The target is a bacterial PIN domain-containing protein.

Target sequence: MRGTHPTLAFSEEFYVRAFKLYRDRMDKEWGLVDCVSFVVMSDREITDALTTDIHFQQAGFRALLREN

Starting minibinder sequence: SEEVKRRLRKFLEIVENDESIKSVLLEVEDENGDIFLFGFRRKKKTGVVIELSKEGNFLKPLDSMEEILSEAKSFLKMLQ

Co-folded model of the target and the binder:
Amino acid sequence: MRGTHPTLAFSEEFYVRAFKLYRDRMDKEWGLVDCVSFVVMSDREITDALTTDIHFQQAGFRALLREN
Amino acid sequence: SEEVKRRLRKFLEIVENDESIKSVLLEVEDENGDIFLFGFRRKKKTGVVIELSKEGNFLKPLDSMEEILSEAKSFLKMLQ
Repeated sequence: MRGTHPTLAFSEEFYVRAFKLYRDRMDKEWGLVDCVSFVVMSDREITDALTTDIHFQQAGFRALLREN
Repeated sequence: SEEVKRRLRKFLEIVENDESIKSVLLEVEDENGDIFLFGFRRKKKTGVVIELSKEGNFLKPLDSMEEILSEAKSFLKMLQ
């Protein structure tokens, strides 16, 4: 709980988009949380992730903690 | 937990000091299994914190670099 600052409920649109991506790309074996991150990055125009996870590269993002 | 702290400190360093990185997202899991996303876009100086937890899923838009730094530092402090 974040009782001392305002928060917004995570919109149904983000859920729908993340779940659709998850189901549409089951061949990639991306987790649902990864797909939430991808939707957020797309929606907010964030291109880089501070991660070692190859899934972010597969989704077209730059993974800052990976060597190519 | 130490890996999470290390990545949060790196995120803070990037936001505060690394002008070459125009935008960055950090996805971390805490000891309870809750997922937090910290996102930042430098040009607009905007960001977001997202919590995916048993208590619900919450998104907080942030309108300045100072707010992003404050949220990430507060989270880091709670991790001790």

All structures here are computed, and each verdict on binding is a prediction drawn from the modelled interface, not a measurement.

## Mutant 1: E27R/E55Q

The starting design is the first template. Its strand 1 residue E27 touches target V33 and hydrogen-bonds to S37, close to the like-charged D34; binder E55, in a loop, has no steady partner. The pair of edits is predicted to be severely damaging. No reliable binding mode emerges. Arginine should suit D34 in charge but may be too long here.

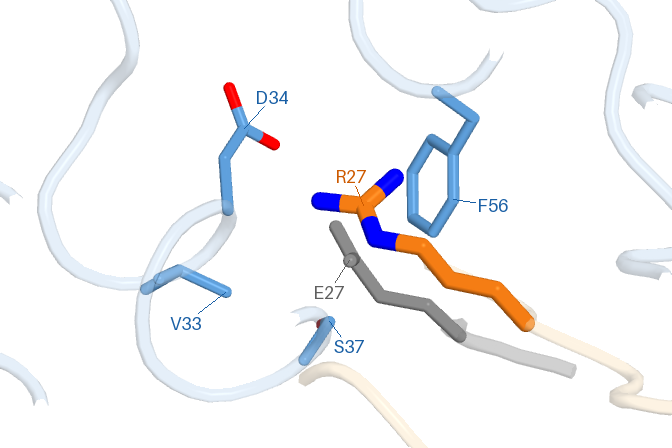
E27R with target V33, D34, S37 and F56; the old side chain is gray, the new one orange and target residues blue. In every panel, a dashed line is a polar contact in that particular model; the text counts only contacts that most of the models share.

## Mutant 2: E51K/N57D

Binder E51, on strand 3, forms a salt bridge with target R2, while N57, on binder strand 4, hydrogen-bonds to target Y15 and the F10 backbone. This mutant is predicted to be highly damaging. Its placement is uncertain. Lysine could repel R2, though neither edit is tested alone.

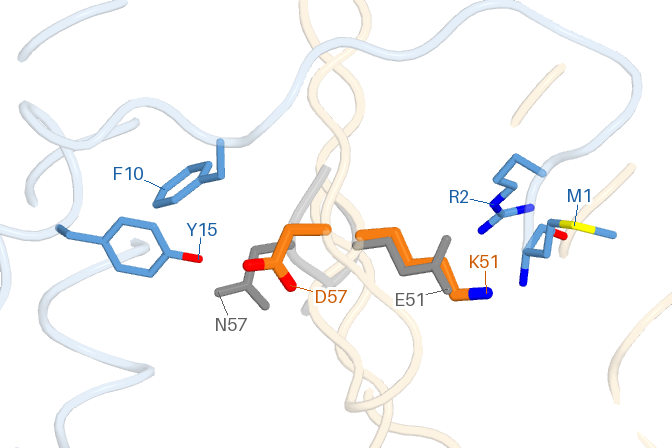
N57D and E51K laid onto the template's pose, with target M1, R2, F10 and Y15.

## Mutant 3: R7E/L25M

R7, on binder helix 1, only grazes the target around L50. L25, on binder strand 1, rests against target M41 and pairs its backbone with D48 and L50. The prediction is that these edits are very damaging. Without a dependable complex, contacts cannot explain the loss.

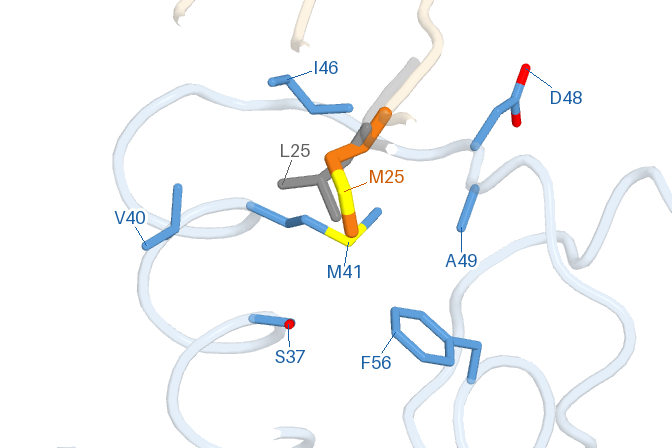
L25M among target S37, V40, M41, A49 and F56.

## Mutant 4: L37Y/F58Y

Binder L37, on strand 2, meets target V40, and binder F58, on strand 4, meets target T7. Two tyrosines are predicted to be strongly damaging. The binder shifts, both rings make only glancing contact, and binder N57 loses its hydrogen bond to target Y15. Extra bulk at position 37 may push the sheet out of place.

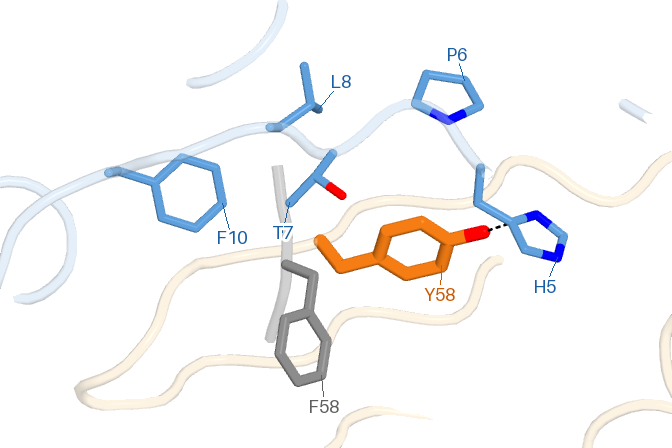
F58Y beside target T7, L8 and F10.

## Mutant 5: L25S/N57M

Both binder residues form backbone hydrogen bonds, L25 with target D48 and L50, and N57 with target F10. Replacing them is predicted to be severely damaging. The model finds no convincing arrangement. Serine probably offers target M41 too little nonpolar surface, and methionine lacks the amide that can bond to target Y15.

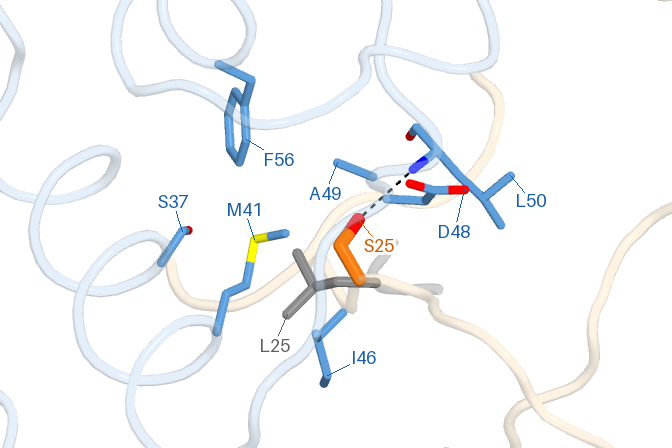
L25S near target M41, D48, A49 and L50.

## Mutant 6: F36Y/K60A

Binder F36, on strand 2, and K60, on strand 4, lie against target R2 and P6 respectively. The combination is predicted to be very damaging. The complex is too uncertain to show why adding a hydroxyl and trimming a lysine costs so much.

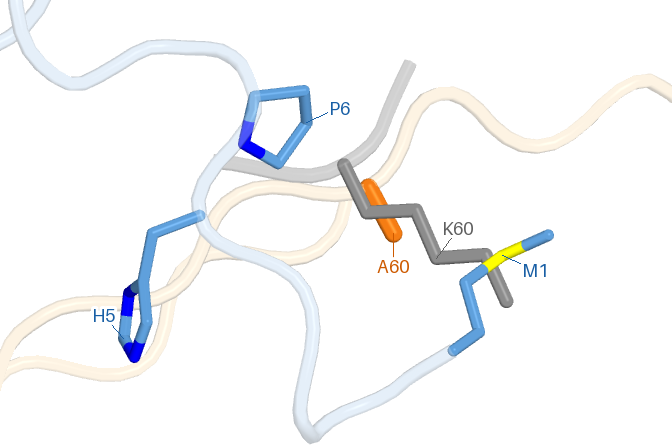
K60A alongside target M1, H5 and P6.

## Mutant 7: L25F/R41N

Binder L25 leans on target M41. R41, on binder strand 2, lies along target R44 and E45, bonding to the R44 backbone. This mutant is predicted to be advantageous and becomes the template.

Binder F25 keeps the backbone pairing and reaches target S37, V40, M41, A49 and F56, while binder N41 hydrogen-bonds to the backbones of target R44 and E45. The ring likely fills a mostly hydrophobic pocket better than leucine does, although either edit may contribute.

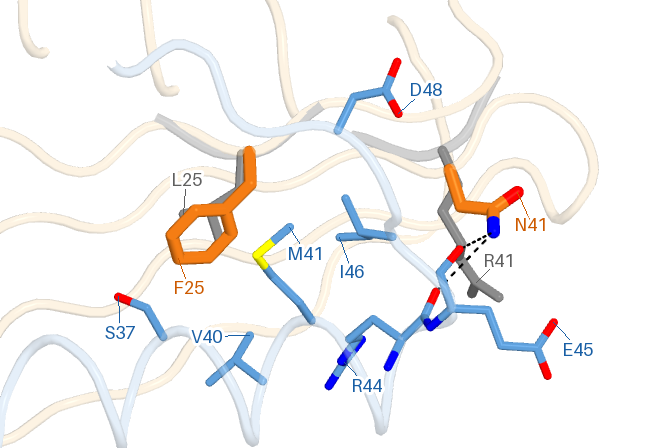
L25F and R41N with target S37, V40, M41, R44 and E45.

## Mutant 8: V24Q/F25A

Binder V24 skims target I46, D48, L50 and L64, and its neighbour F25 fills the pocket. The edits are predicted to be strongly damaging. Q24 makes closer contact, but A25 keeps only target M41 and the backbone pairing. Emptying the pocket is the likely cost.

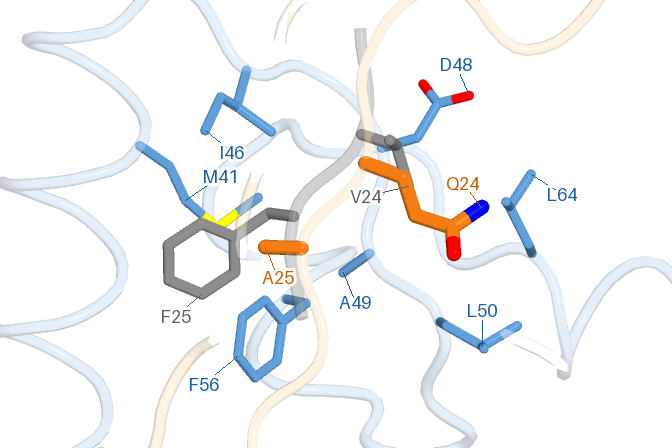
F25A and V24Q with target M41, D48, L50, F56 and L64.

## Mutant 9: L37I/I50Q

In this template, L37 only brushes target V36 and S37, while I50, on binder strand 3, contacts target F10 and V40. The pair is predicted to be tolerated, with no real change, so the template stays. I37 gains target V40 and Q50 meets target F14, but binder E27 and N57 lose hydrogen bonds. Gains and losses may cancel.

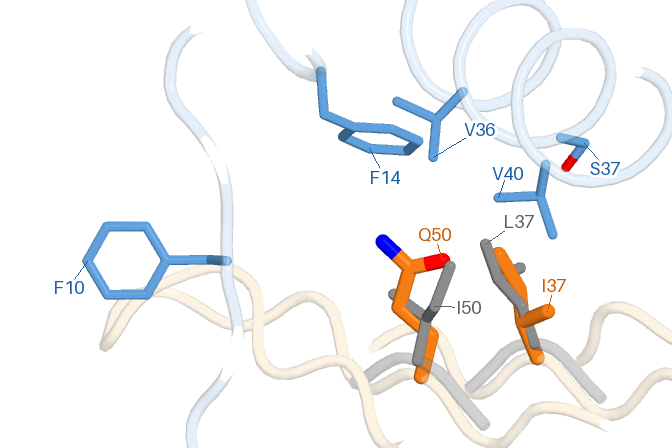
I50Q and L37I facing target F10, F14, V36, S37 and V40.

## Mutant 10: V48I/K60R

Binder V48, on strand 3, sits against target R44, and binder K60 now touches target H5. These edits are predicted to be tolerated but neutral, and are not kept. Both contacts persist, and R60 adds a hydrogen bond to target T7. Similar side chains apparently do similar jobs.

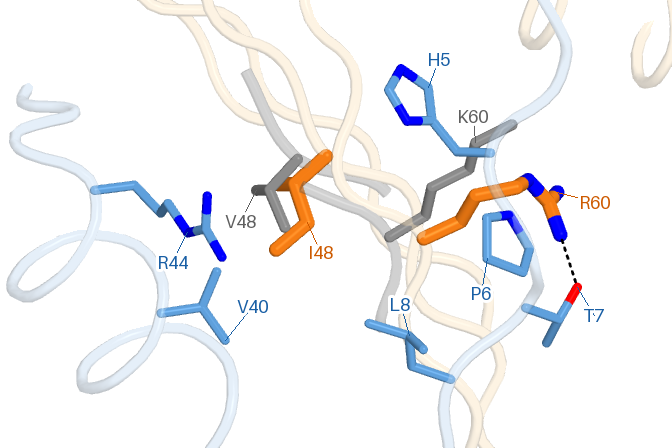
K60R and V48I with target H5, T7 and R44.

## Mutant 11: V24R/V48W

Binder V24 lies loosely by target D48 and L50, and binder V48 contacts target R44. Enlarging both is predicted to be highly damaging. No trustworthy pose results; crowding at either site is a plausible cause.

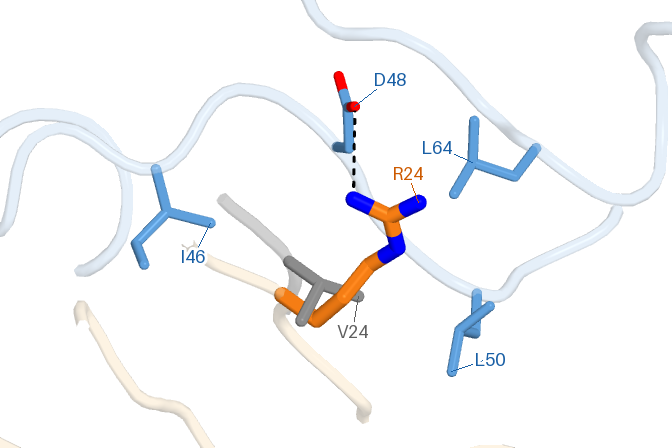
V24R beside target I46, D48, L50 and L64.

## Mutant 12: S23P/L59Q

S23, on binder strand 1, touches target I46 and hydrogen-bonds to T47. L59, on binder strand 4, contacts target F10 and F14 and pairs with the L8 backbone. The mutant is predicted to be severely damaging. P23 retains only target I46, and Q59 only target F14. Lost hydrogen bonds and a polar group beside aromatic rings could both matter.

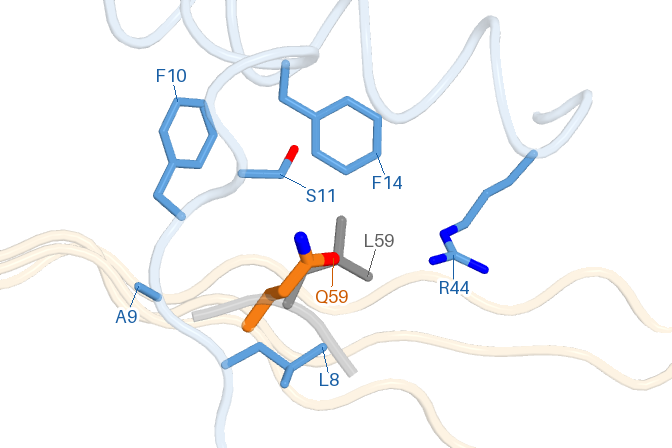
L59Q near target L8, F10 and F14.

## Mutant 13: E51F/F58Y

Binder E51 has no steady partner in this template, and F58 rests on target T7 and L8. The changes are predicted to be tolerated, without benefit, and the template stands. F51 remains unengaged and Y58 keeps target T7, suggesting that neither site contributes much here.

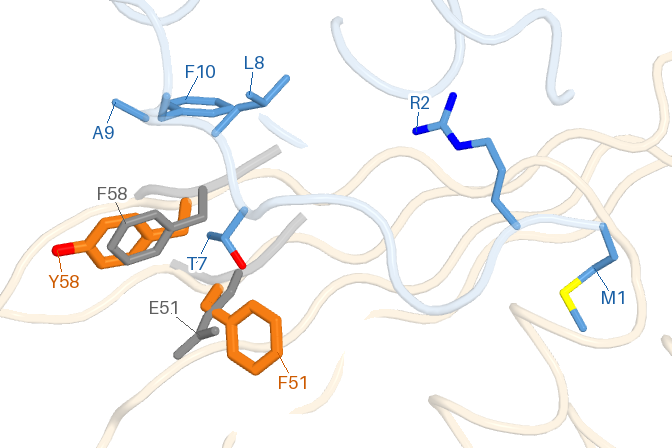
F58Y and E51F with target R2, T7 and L8.

## Mutant 14: R7L/I50V

Binder R7 now hydrogen-bonds to the backbone of target L50, and binder I50 contacts target F10 and V40. Together the edits are predicted to be advantageous, and both enter the template.

L7 makes only light contact, V50 sits against target F14 and V40, and binder L52 gains target V36. The smaller valine may let the sheet settle against the target helices, but its effect is not isolated.

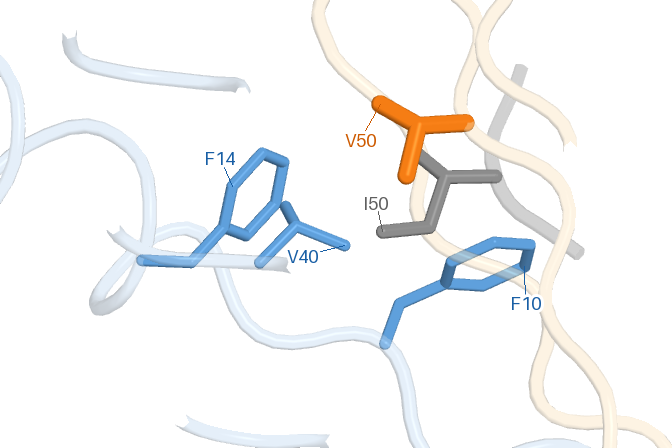
I50V with target F10, F14 and V40.

## Mutant 15: F25I/N57D

Binder F25 occupies the pocket, and N57 now touches only target Y15. This pair is predicted to be damaging. D57 gains hydrogen bonds to target F10 and Y15, whereas I25 loses target S37, V40 and F56. Poorer pocket filling probably outweighs the added bonds.

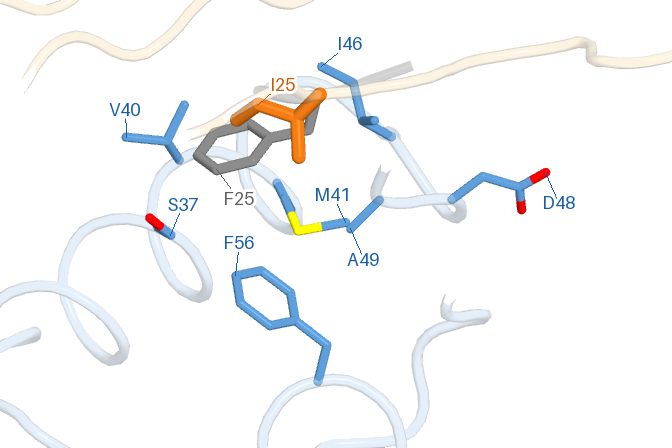
F25I among target S37, V40, M41, A49 and F56.

## Mutant 16: L52Y/K60Y

L52, on binder strand 3, contacts target V36; binder K60 now has no stable contact. Tyrosines at both sites are predicted to be damaging. Y52 trades target V36 for F10 and V33, Y60 reaches target T7, and binder E27 loses target V33. The ring at 52 may fit less well than leucine.

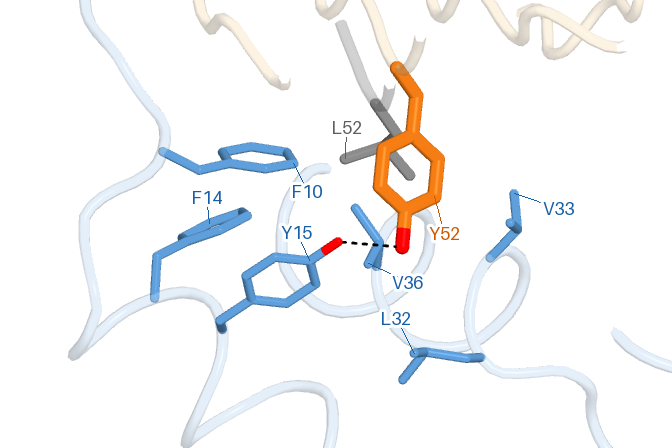
L52Y near target F10, V33 and V36.

## Mutant 17: F25L/L59M

Binder F25 spans the pocket from target S37 to F56, and binder L59 lies against target F14. The predicted effect is damaging. M59 contacts target F10 and pairs with the L8 backbone, but the L25 side chain reaches only target M41. An underfilled pocket is again the likely reason.

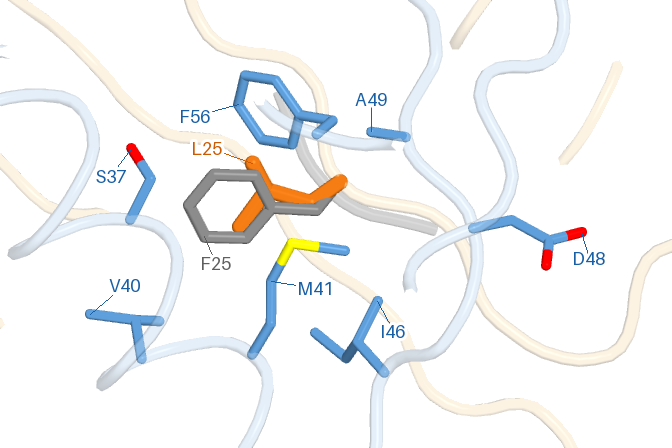
F25L with target S37, V40, M41, A49 and F56.

## Mutant 18: S23R/V48Q

Binder S23 bonds to both the side chain and backbone of target T47, and binder V48 touches target R44. This mutant is predicted to be very damaging. The binder cannot be placed reliably. Arginine may not fit where serine makes short-range bonds, though glutamine could share the blame.

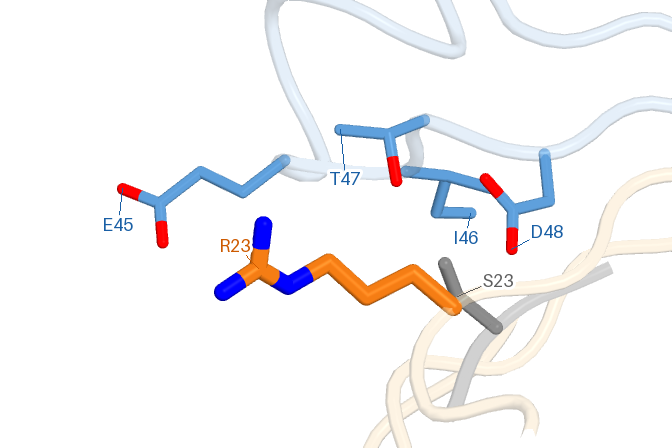
S23R beside target E45, I46, T47 and D48.

## Mutant 19: L7R/L59P

Binder L7 grazes target L50 and L65, while binder L59 meets target F14. The edits are predicted to be damaging. R7 rests on target L65 and P59 on target F10 and F14, so the contacts do not explain the decline. Proline may distort strand 4.

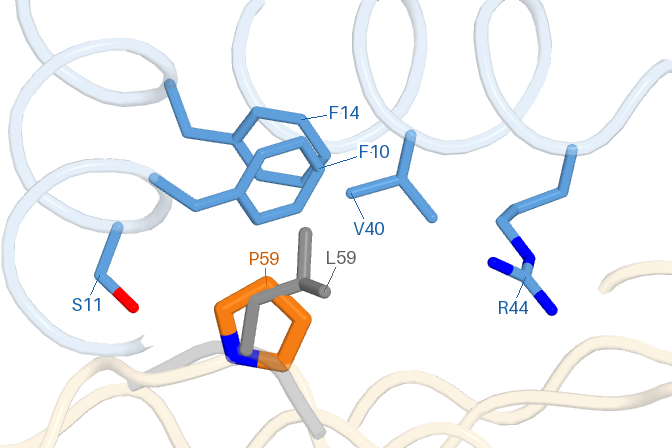
L59P near target F10, S11 and F14.

## The final design

Mutant 14 is the best design overall. It carries R7L/L25F/R41N/I50V, a set predicted to be strongly advantageous over the start, and its interface is modelled with confidence.

Final sequence: SEEVKRLLRKFLEIVENDESIKSVFLEVEDENGDIFLFGFNRKKKTGVVVELSKEGNFLKPLDSMEEILSEAKSFLKMLQ

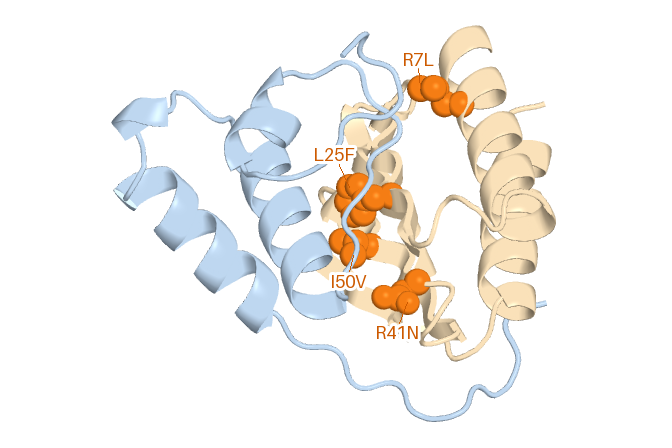
The final complex, with the target pale blue, the binder pale orange and side chains that differ from the start as orange spheres.

## What this target wants

The predictions favor a binder strand that pairs with the backbone of target D48 and L50 and places phenylalanine, from position 25, in the pocket lined by target S37, V40, M41, A49 and F56. Edits always come in pairs, so single-site preferences are inferences, but every mutant that removes F25 fares worse.

Around that anchor, they favor small polar binder residues facing the target loop: S23 for target T47 and N41 for the target E45 backbone. Modest aliphatic side chains suit the rest of the binder sheet, with V48, V50, L52 and L59 meeting target R44, V40, V36 and F14 respectively. Binder K10 and I14, never edited, cover target L50.

The predictions argue against smaller side chains at binder position 25, bulky ones at 23, 24, 37, 48 or 52, and proline in the contacting strands. Every mutant with a charge reversal also fares badly, and added contacts near the target's N-terminus bring no evident predicted gain.